Interviewer: The target is a DUF1871 family protein from Nocardioides, possibly just one domain of it: MTVQHESTDVIEVRHMLSDWDPLGYYAANGIYPDEYEPLIQPILTRLSHTTKRDDIVAYLDHELHDHFGKYPDETLVVEFADRLLHWYAERG

The starting binder is an antibody Fv, numbered sequentially along each chain: VH: QVQLQESGPGLVKPSETLSLTCAVSGYSISKFQLVGWIRQPPGKGLEWIGSIDYDGDTNYNPSLKSRVTISVDTSKNQFSLKLSSVTAADTAVYYCAGAGDLLSGFSNWGQGTLVTVSS VL: QSVLTQPPSVSAAPGQKVTISCSGSSSNIGSNFVSWYQQLPGTAPKRLIYDNNRRPSGIPDRFSGSKSGTSATLGITGLQTGDEADYYCGTWDSSGNAVFGGGTKLEIK

This is the structural model for those sequences.
């Protein structure tokens, strides 16, 4: 079995996605949902391009709608975007 | 349901200005991160004309040599294209389009409108 | 010539699979997300793939995208006659301009 190294950034974003759990999958099943894995790199890419909350909120909103067919609570999306931006500004 | 609809004259004389409007319905234009125009000459591929972001910053295709003006009227939920000094080479189907995210390409497209440049 | 290079056409029989390539440079595909657009005859383009490999809701999983280096690939399996269309790749360049491939006509025999 091969141990793969993941960057600290990937691990932190995975943790924050699990906490946010916008689809309710983790809360319902008690395990990390594979559905969030494809979001990690797109999130990191957007965080590297902007410090503006609206850019991150727009991405998250459209991803939940465009891919998952969900209409998220805007307040919760904004809170998660702020958490990502705060974390990214201090990572290191 | 989000809809984009182009409107404007289908026939424009050479040397005049092509002017098109895109009406957005079912969605506030202010929620697009980017709106823009793409054209397609008959039988040819897609050519990006230009875009304007939510901050009002514009990017225009360098090959159109500053003949392009794109503007937004949020109170009318519309955006527009002006292309000056047209020639027959500007005959194309013109699409308006919007992007909900700055990096993911154009998520929403109008139906397209043919503009013919002819004397 | 288009900034992004695509084959002019590809063809296959119903039920088979095809890939459509899109070749660019480090300043566009190499640095930015790739999208794919389907244009059915007589219609506007529709976004088929975004962020290199992500499908919008309603796009069946027989459509797939990938990116490696300065090239991107659209894969279509289980081909149906309704897939006959023009397919365009698109991305951004280092100046913030949108760039498209020249388009690929998919013919179903």
């Amino acid at each position: 079995m091969t141990v793969q190294h993941e960057s600290t950034d990937v691990i932190e974003v995975r943790h924050m996605l699990s906490d946010w759990d916008p689809l309710g999958y983790y809360a319902a099943n008690g395990i990390y949902p594979d559905e969030y894995e494809p979001l990690i790199q797109p999130i990191l890419t957007r965080l590297s391009h902007t410090t503006k909350r609206d850019d991150i909120v727009a991405y998250l909103d459209h991803e939940l709608h465009d891919h998952f067919g969900k209409y998220p609570d805007e307040t919760l999306v904004v809170e998660f975007a702020d958490r990502l931006l705060h974390w990214y500004a201090e990572r290191g | 349901q989000v809809q984009l609809q182009e409107s404007g004259p289908g026939l424009v004389k050479p040397s005049e200005t092509l002017s098109l409007t895109c009406a957005v319905s079912g969605y506030s234009i202010s929620k697009f991160q980017l709106v823009g125009w793409i054209r397609q000459p008959p039988g040819k591929g897609l050519e990006w004309i230009g875009s304007i972001d939510y901050d009002g910053d514009t990017n225009y295709n360098p090959s159109l040599k500053s003949r392009v003006t794109i503007s937004v009227d949020t109170s009318k939920n519309q955006f527009s294209l002006k292309l000056s000094s047209v020639t027959a080479a500007d005959t194309a189907v013109y699409y308006c389009a919007g992007a909900g995210d700055l990096l993911s390409g154009f998520s929403n497209w109008g139906q397209g409108t043919l503009v013919t440049v002819s004397s | 010539q288009s900034v992004l290079t695509q084959p002019p056409s590809v063809s296959a029989a119903p039920g088979q699979k095809v890939t459509i390539s899109c070749s660019g440079s480090s300043s566009n595909i190499g640095s930015n997300f790739v999208s794919w657009y389907q244009q059915l005859p007589g219609t506007a383009p529709k976004r088929l793939i975004y962020d290199n490999n992500r499908r919008p809701s309603g796009i069946p999983d027989r459509f797939s995208g990938s990116k490696s280096g300065t090239s991107a690939t659209l894969g279509i399996t289980g081909l149906q006659t309704g897939d006959e269309a023009d397919y365009y790749c698109g991305t951004w360049d280092s100046s913030g301009n949108a760039v498209f491939g020249g388009g690929t006509k998919l013919e179903i025999k």

Where does it sit?

Designer: On a mostly helical, highly charged surface. The heavy chain meets target K52, D55, A58 and H62, the light chain reaches target E63, D66 and H67, and both converge on target R46. Every structure and binding change here is a model's prediction, not an observation. Each variant is compared with the reference, the best design so far.

Interviewer: What does heavy Y54A do, in CDR-H2?

Designer: It leaves predicted binding about the same. The tyrosine lies against target D55 and hydrogen-bonds to it, while alanine makes no lasting contact. That interaction apparently adds little, and the starting design remains the reference.

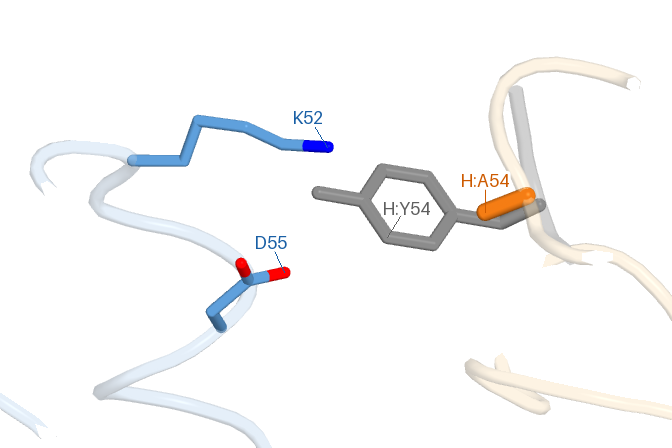
Heavy Y54A near target K52 and D55, with the old side chain gray, the new one orange and target residues blue. Here and below, any dashes link polar atoms that lie close in one sampled model; only those that persist from model to model count as bonds in the text.

Interviewer: And light R54E, in CDR-L2?

Designer: It is predicted to weaken binding sharply. The arginine forms a salt bridge with target E63 and rests against both E63 and H67. With glutamate, the model cannot place the binder confidently, so repulsion from E63 is a plausible explanation but only an inference.

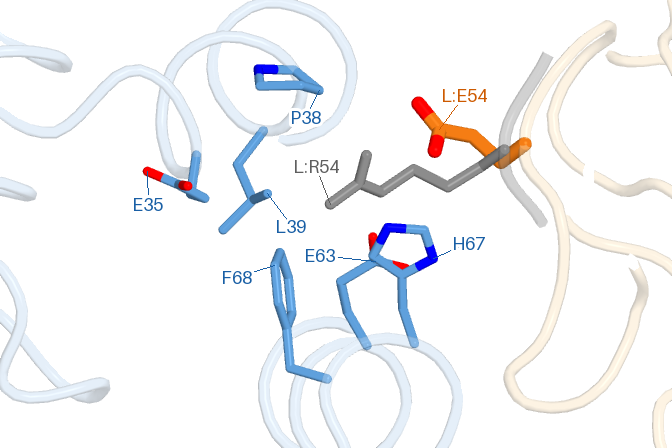
Light R54E with target E35, P38, L39, E63, H67 and F68.

Interviewer: What about heavy G100I, in CDR-H3?

Designer: That ranks higher and becomes the reference. Glycine offers target H62 a backbone hydrogen bond, whereas isoleucine lays a side chain against it, probably filling unused space. The light chain adjusts too: its Y50 gains a hydrogen bond to target H67, while its R47 loses a salt bridge to target D66.

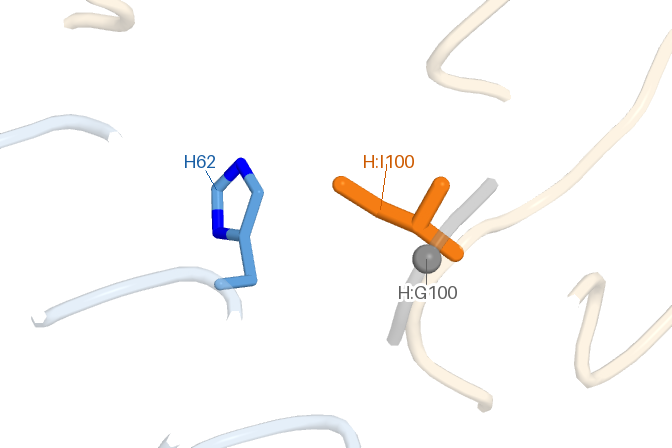
Heavy G100I beside target H62.

Interviewer: How does heavy L102N fare in the same loop?

Designer: It underperforms in silico. Leucine sits snugly against target D55, but asparagine only grazes it, and light R54 loses its packing against target E63. Even beside a charged residue, a close nonpolar fit may be worth more than a polar group with no partner.

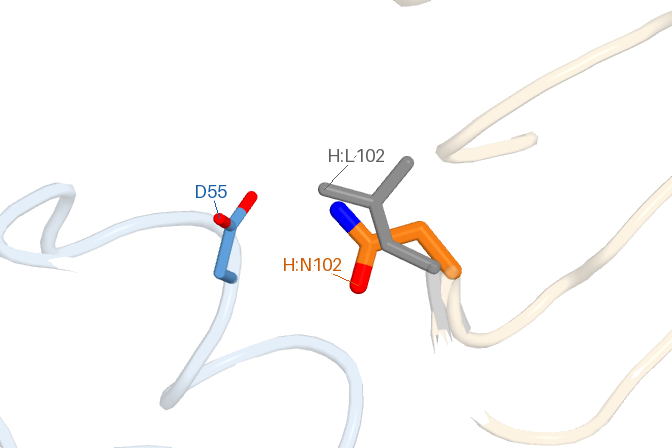
Heavy L102N beside target D55.

Interviewer: What happens with light R54G?

Designer: The variant is far less likely to bind, by the model. Glycine gives up the salt bridge to target E63, the hydrogen bond to target H67 and the packing on both. Since it brings no negative charge, losing the arginine seems costly in itself, which may also explain much of the glutamate result.

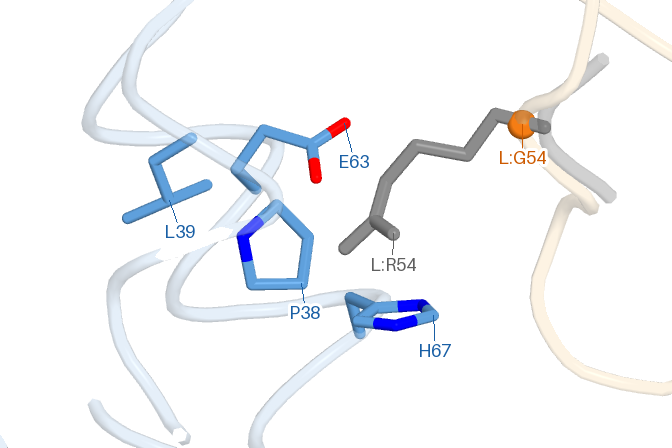
Light R54G with target P38, L39, E63 and H67.

Interviewer: And heavy D101G, in CDR-H3?

Designer: It ranks about level, so the reference keeps its aspartate. The salt bridge to target R46 disappears, and glycine only brushes target A58 and Y59. However, the backbone of heavy L102 picks up a hydrogen bond to target R46, and heavy D53 pairs with target K52. These new contacts may offset the loss.

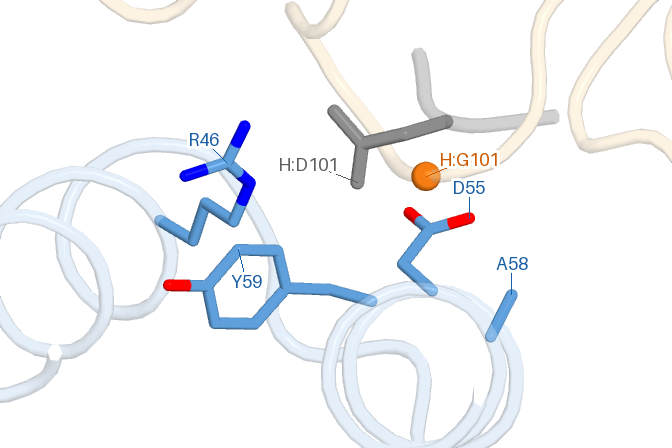
Heavy D101G with target R46, D55, A58 and Y59.

Interviewer: What does heavy D55K do, in CDR-H2?

Designer: It is predicted to destabilize the complex severely. The aspartate forms a salt bridge with target K52, and lysine would presumably set two positive charges together. The variant's placement is too uncertain to say what contacts it makes.

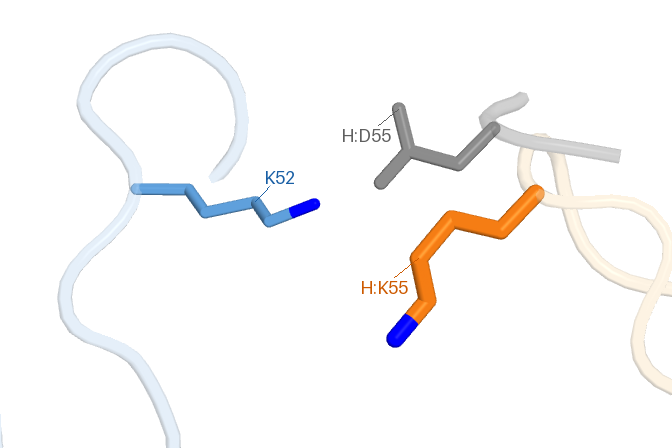
Heavy D55K near target K52.

Interviewer: How about light D51N, in CDR-L2?

Designer: That ranks far lower. Asparagine has nearly the same shape and still hydrogen-bonds to target R46, but the salt bridge is gone, suggesting that the charge matters. Contacts also shift elsewhere: new hydrogen bonds form to target D55 and H62, while light Y50 loses its bond to target H67.

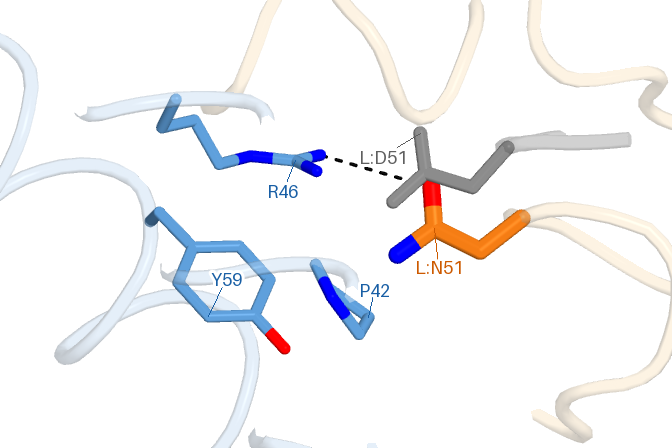
Light D51N with target P42, R46 and Y59.

Interviewer: And heavy Q33K, in CDR-H1?

Designer: It is predicted to weaken binding. Glutamine and lysine both lie against target A58, so the contacts don't explain the drop. The added positive charge finds no salt bridge, despite the target's nearby aspartates.

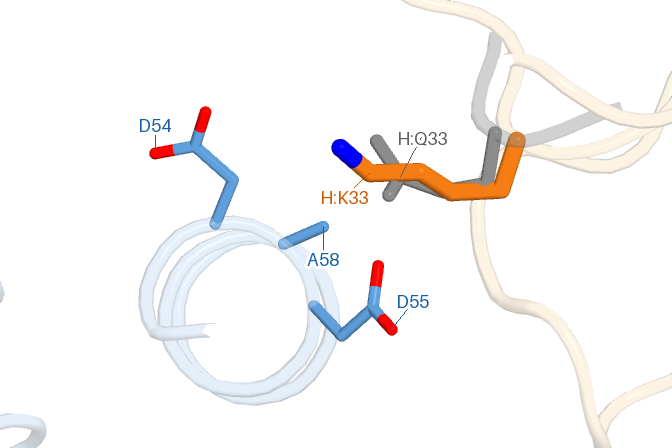
Heavy Q33K with target D54, D55 and A58.

Interviewer: What comes of heavy L103F, in CDR-H3?

Designer: It outperforms in silico and joins heavy G100I in the reference. Leucine covers target R46 and H49, and phenylalanine keeps both while reaching T50. A broad, flat ring probably suits the flat faces of arginine and histidine. Nearby, light F33 regains contact with target R46, and the backbone of light S31 hydrogen-bonds to target H49.

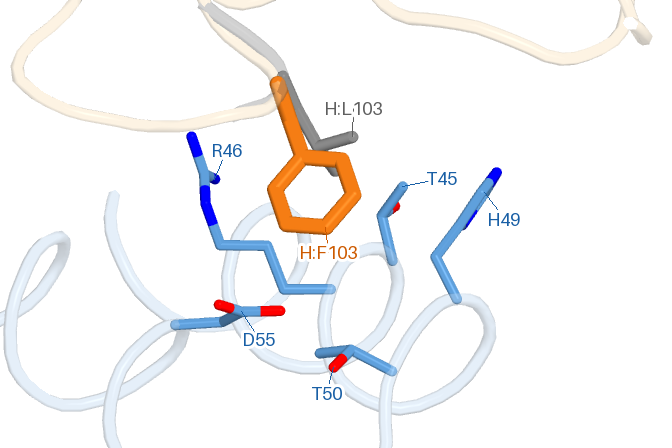
Heavy L103F with target T45, R46, H49, T50 and D55.

Interviewer: What about heavy D55T?

Designer: It ranks lower. Threonine hardly reaches target K52, so the salt bridge is lost. Neutralizing the position costs less than the lysine does, albeit against a different reference, which fits a preference for negative charge here.

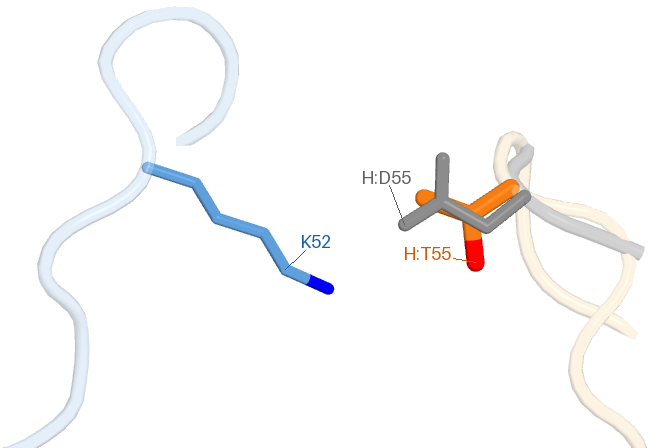
Heavy D55T near target K52.

Interviewer: And light Y50H, in the framework beside CDR-L2?

Designer: By the model, that variant is much less likely to bind. Tyrosine leans on target H62 and E63 and hydrogen-bonds to E63 and H67. Histidine only skims all three. It is still aromatic, but seems too short to span them.

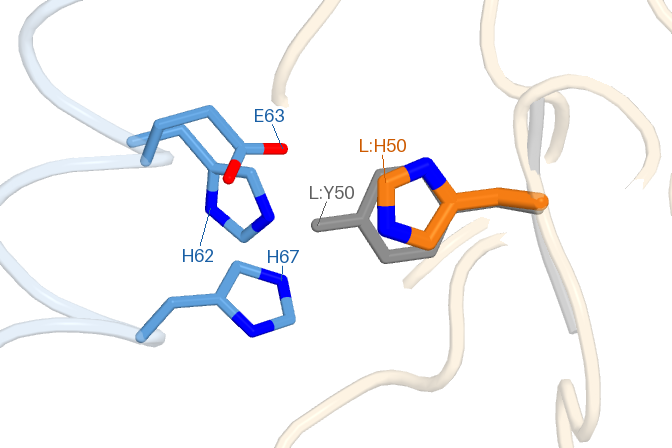
Light Y50H with target H62, E63 and H67.

Interviewer: What does heavy D101G do on the present reference?

Designer: Here it is predicted to weaken binding greatly. The salt bridge to target R46 goes again, and heavy D53 again pairs with target K52. But heavy L102 gains no backbone bond to R46 this time, and heavy F103 loses contact with target T50. The two references differ only by heavy L103F, so the loop may need the aspartate to seat the larger ring. A change tolerated in one background can be costly in another.

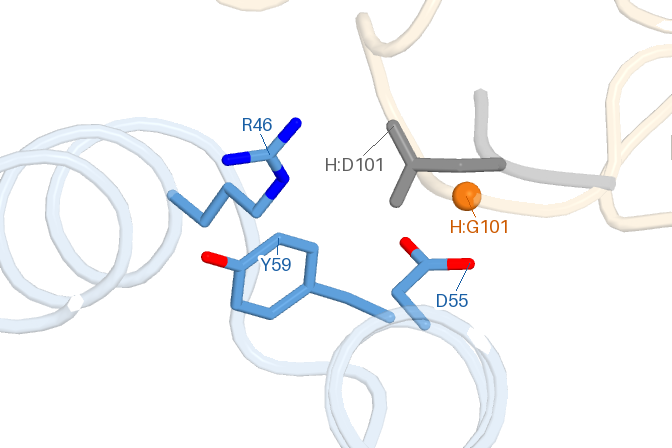
Heavy D101G with target R46, D55 and Y59.

Interviewer: How does heavy I100E compare?

Designer: It performs about equally in silico, and isoleucine stays. Glutamate lies against target H62 just as isoleucine does. The earlier gain over glycine may therefore reflect having a side chain there, more than having a hydrophobic one.

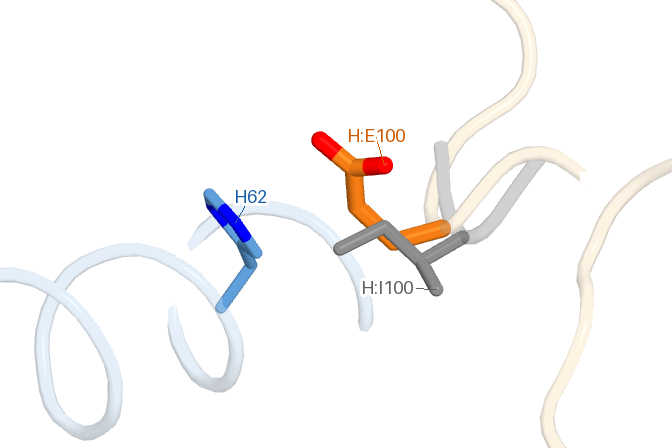
Heavy I100E beside target H62.

Interviewer: And light Y50E?

Designer: It underperforms in silico, though less severely than histidine. Glutamate touches target H62 and hydrogen-bonds to both H62 and H67, which may soften the loss. But it gives up the tyrosine's hold on target E63 and puts a negative charge near it, with light D51 now close to E63 as well.

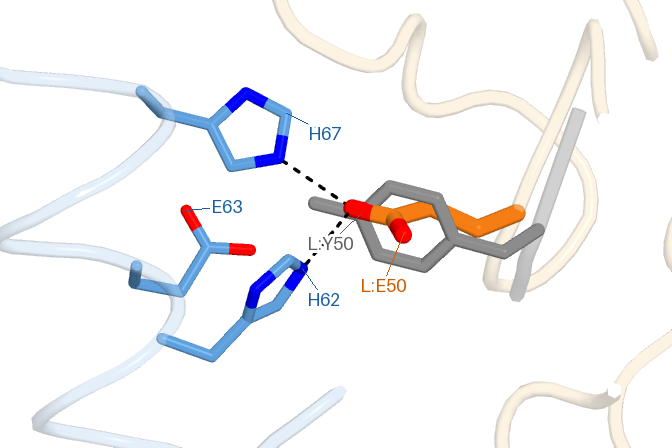
Light Y50E with target H62, E63 and H67.

Interviewer: What does light S31M do, in CDR-L1?

Designer: The ranking hardly moves, and the change is not kept. The hydrogen bond to target H49 comes from the backbone, so methionine preserves it, and the longer side chain adds no contact.

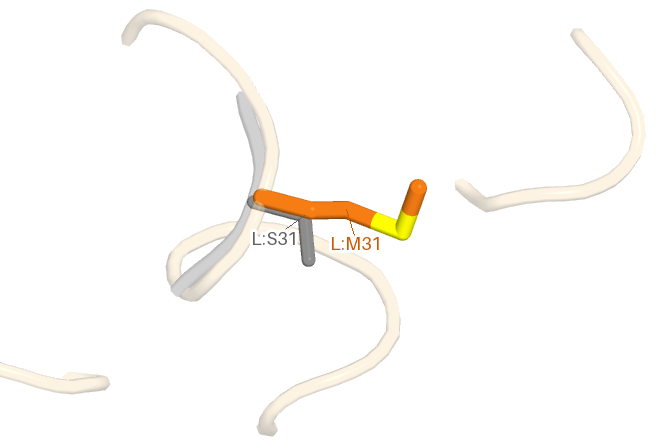
Light S31M, with no target residue close enough to be drawn.

Interviewer: What about light S57Y, in CDR-L2?

Designer: The model predicts that it strongly destabilizes the complex. Serine nestles against target D66, hydrogen-bonding through both backbone and side chain. Tyrosine keeps a backbone bond but lies on target F68 and G69 instead. Its bulk may shift the whole binder, since heavy F103 loses target T50, and light S31 and Y50 lose their bonds to target H49 and H67.

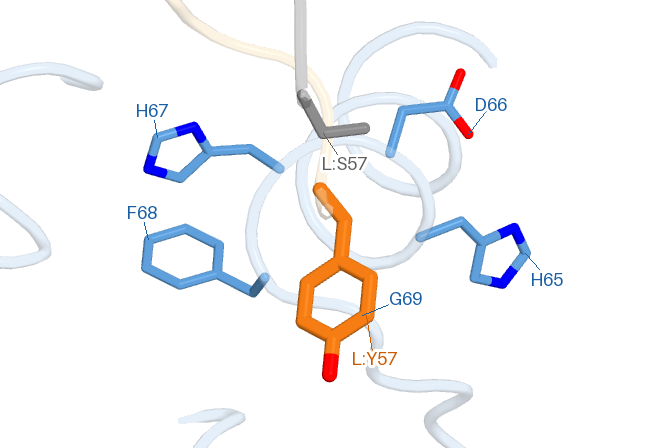
Light S57Y with target H65, D66, H67, F68 and G69.

Interviewer: And light S57D?

Designer: Predicted binding is essentially unchanged, so serine stays. Aspartate makes only glancing contact with target D66 and H67, while heavy Y54 gains a hydrogen bond to target K52. The serine's bonds thus look dispensable, which points to size as the likelier trouble with tyrosine.

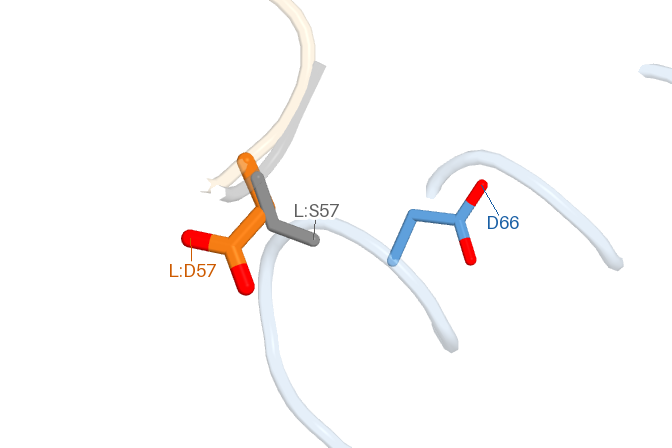
Light S57D near target D66.

Interviewer: Which design comes out best overall?

Designer: The one carrying heavy G100I/L103F, with the light chain unchanged. It ranks far higher than the start, and its predicted interface is moderately confident. Its sequence is: VH: QVQLQESGPGLVKPSETLSLTCAVSGYSISKFQLVGWIRQPPGKGLEWIGSIDYDGDTNYNPSLKSRVTISVDTSKNQFSLKLSSVTAADTAVYYCAGAIDLFSGFSNWGQGTLVTVSS VL: QSVLTQPPSVSAAPGQKVTISCSGSSSNIGSNFVSWYQQLPGTAPKRLIYDNNRRPSGIPDRFSGSKSGTSATLGITGLQTGDEADYYCGTWDSSGNAVFGGGTKLEIK

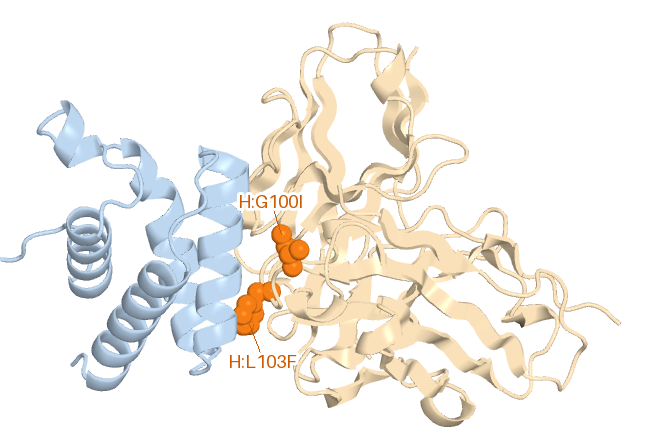
The whole final complex, with the target pale blue, the binder pale orange and the side chains that differ from the start as orange spheres.

Interviewer: So what does this target want from a binder?

Designer: The predictions favor matched charges at three places. Target R46 takes aspartates at light 51 and heavy 101, the latter especially once heavy F103 is present. Target K52 takes an aspartate at heavy 55, and target E63 an arginine at light 54.

Around those pairs, they favor close packing: phenylalanine at heavy 103 over target R46, H49 and T50, isoleucine or glutamate at heavy 100 against target H62, and leucine at heavy 102. Tyrosine at light 50 is preferred for spanning target H62, E63 and H67. Heavy 54 and light 31 accept the changes tried, as does light 57 when the side chain stays small.

The model argues against neutralizing or reversing the paired charges, replacing light Y50 with a shorter residue, putting lysine at heavy 33, and placing a bulky ring at light 57.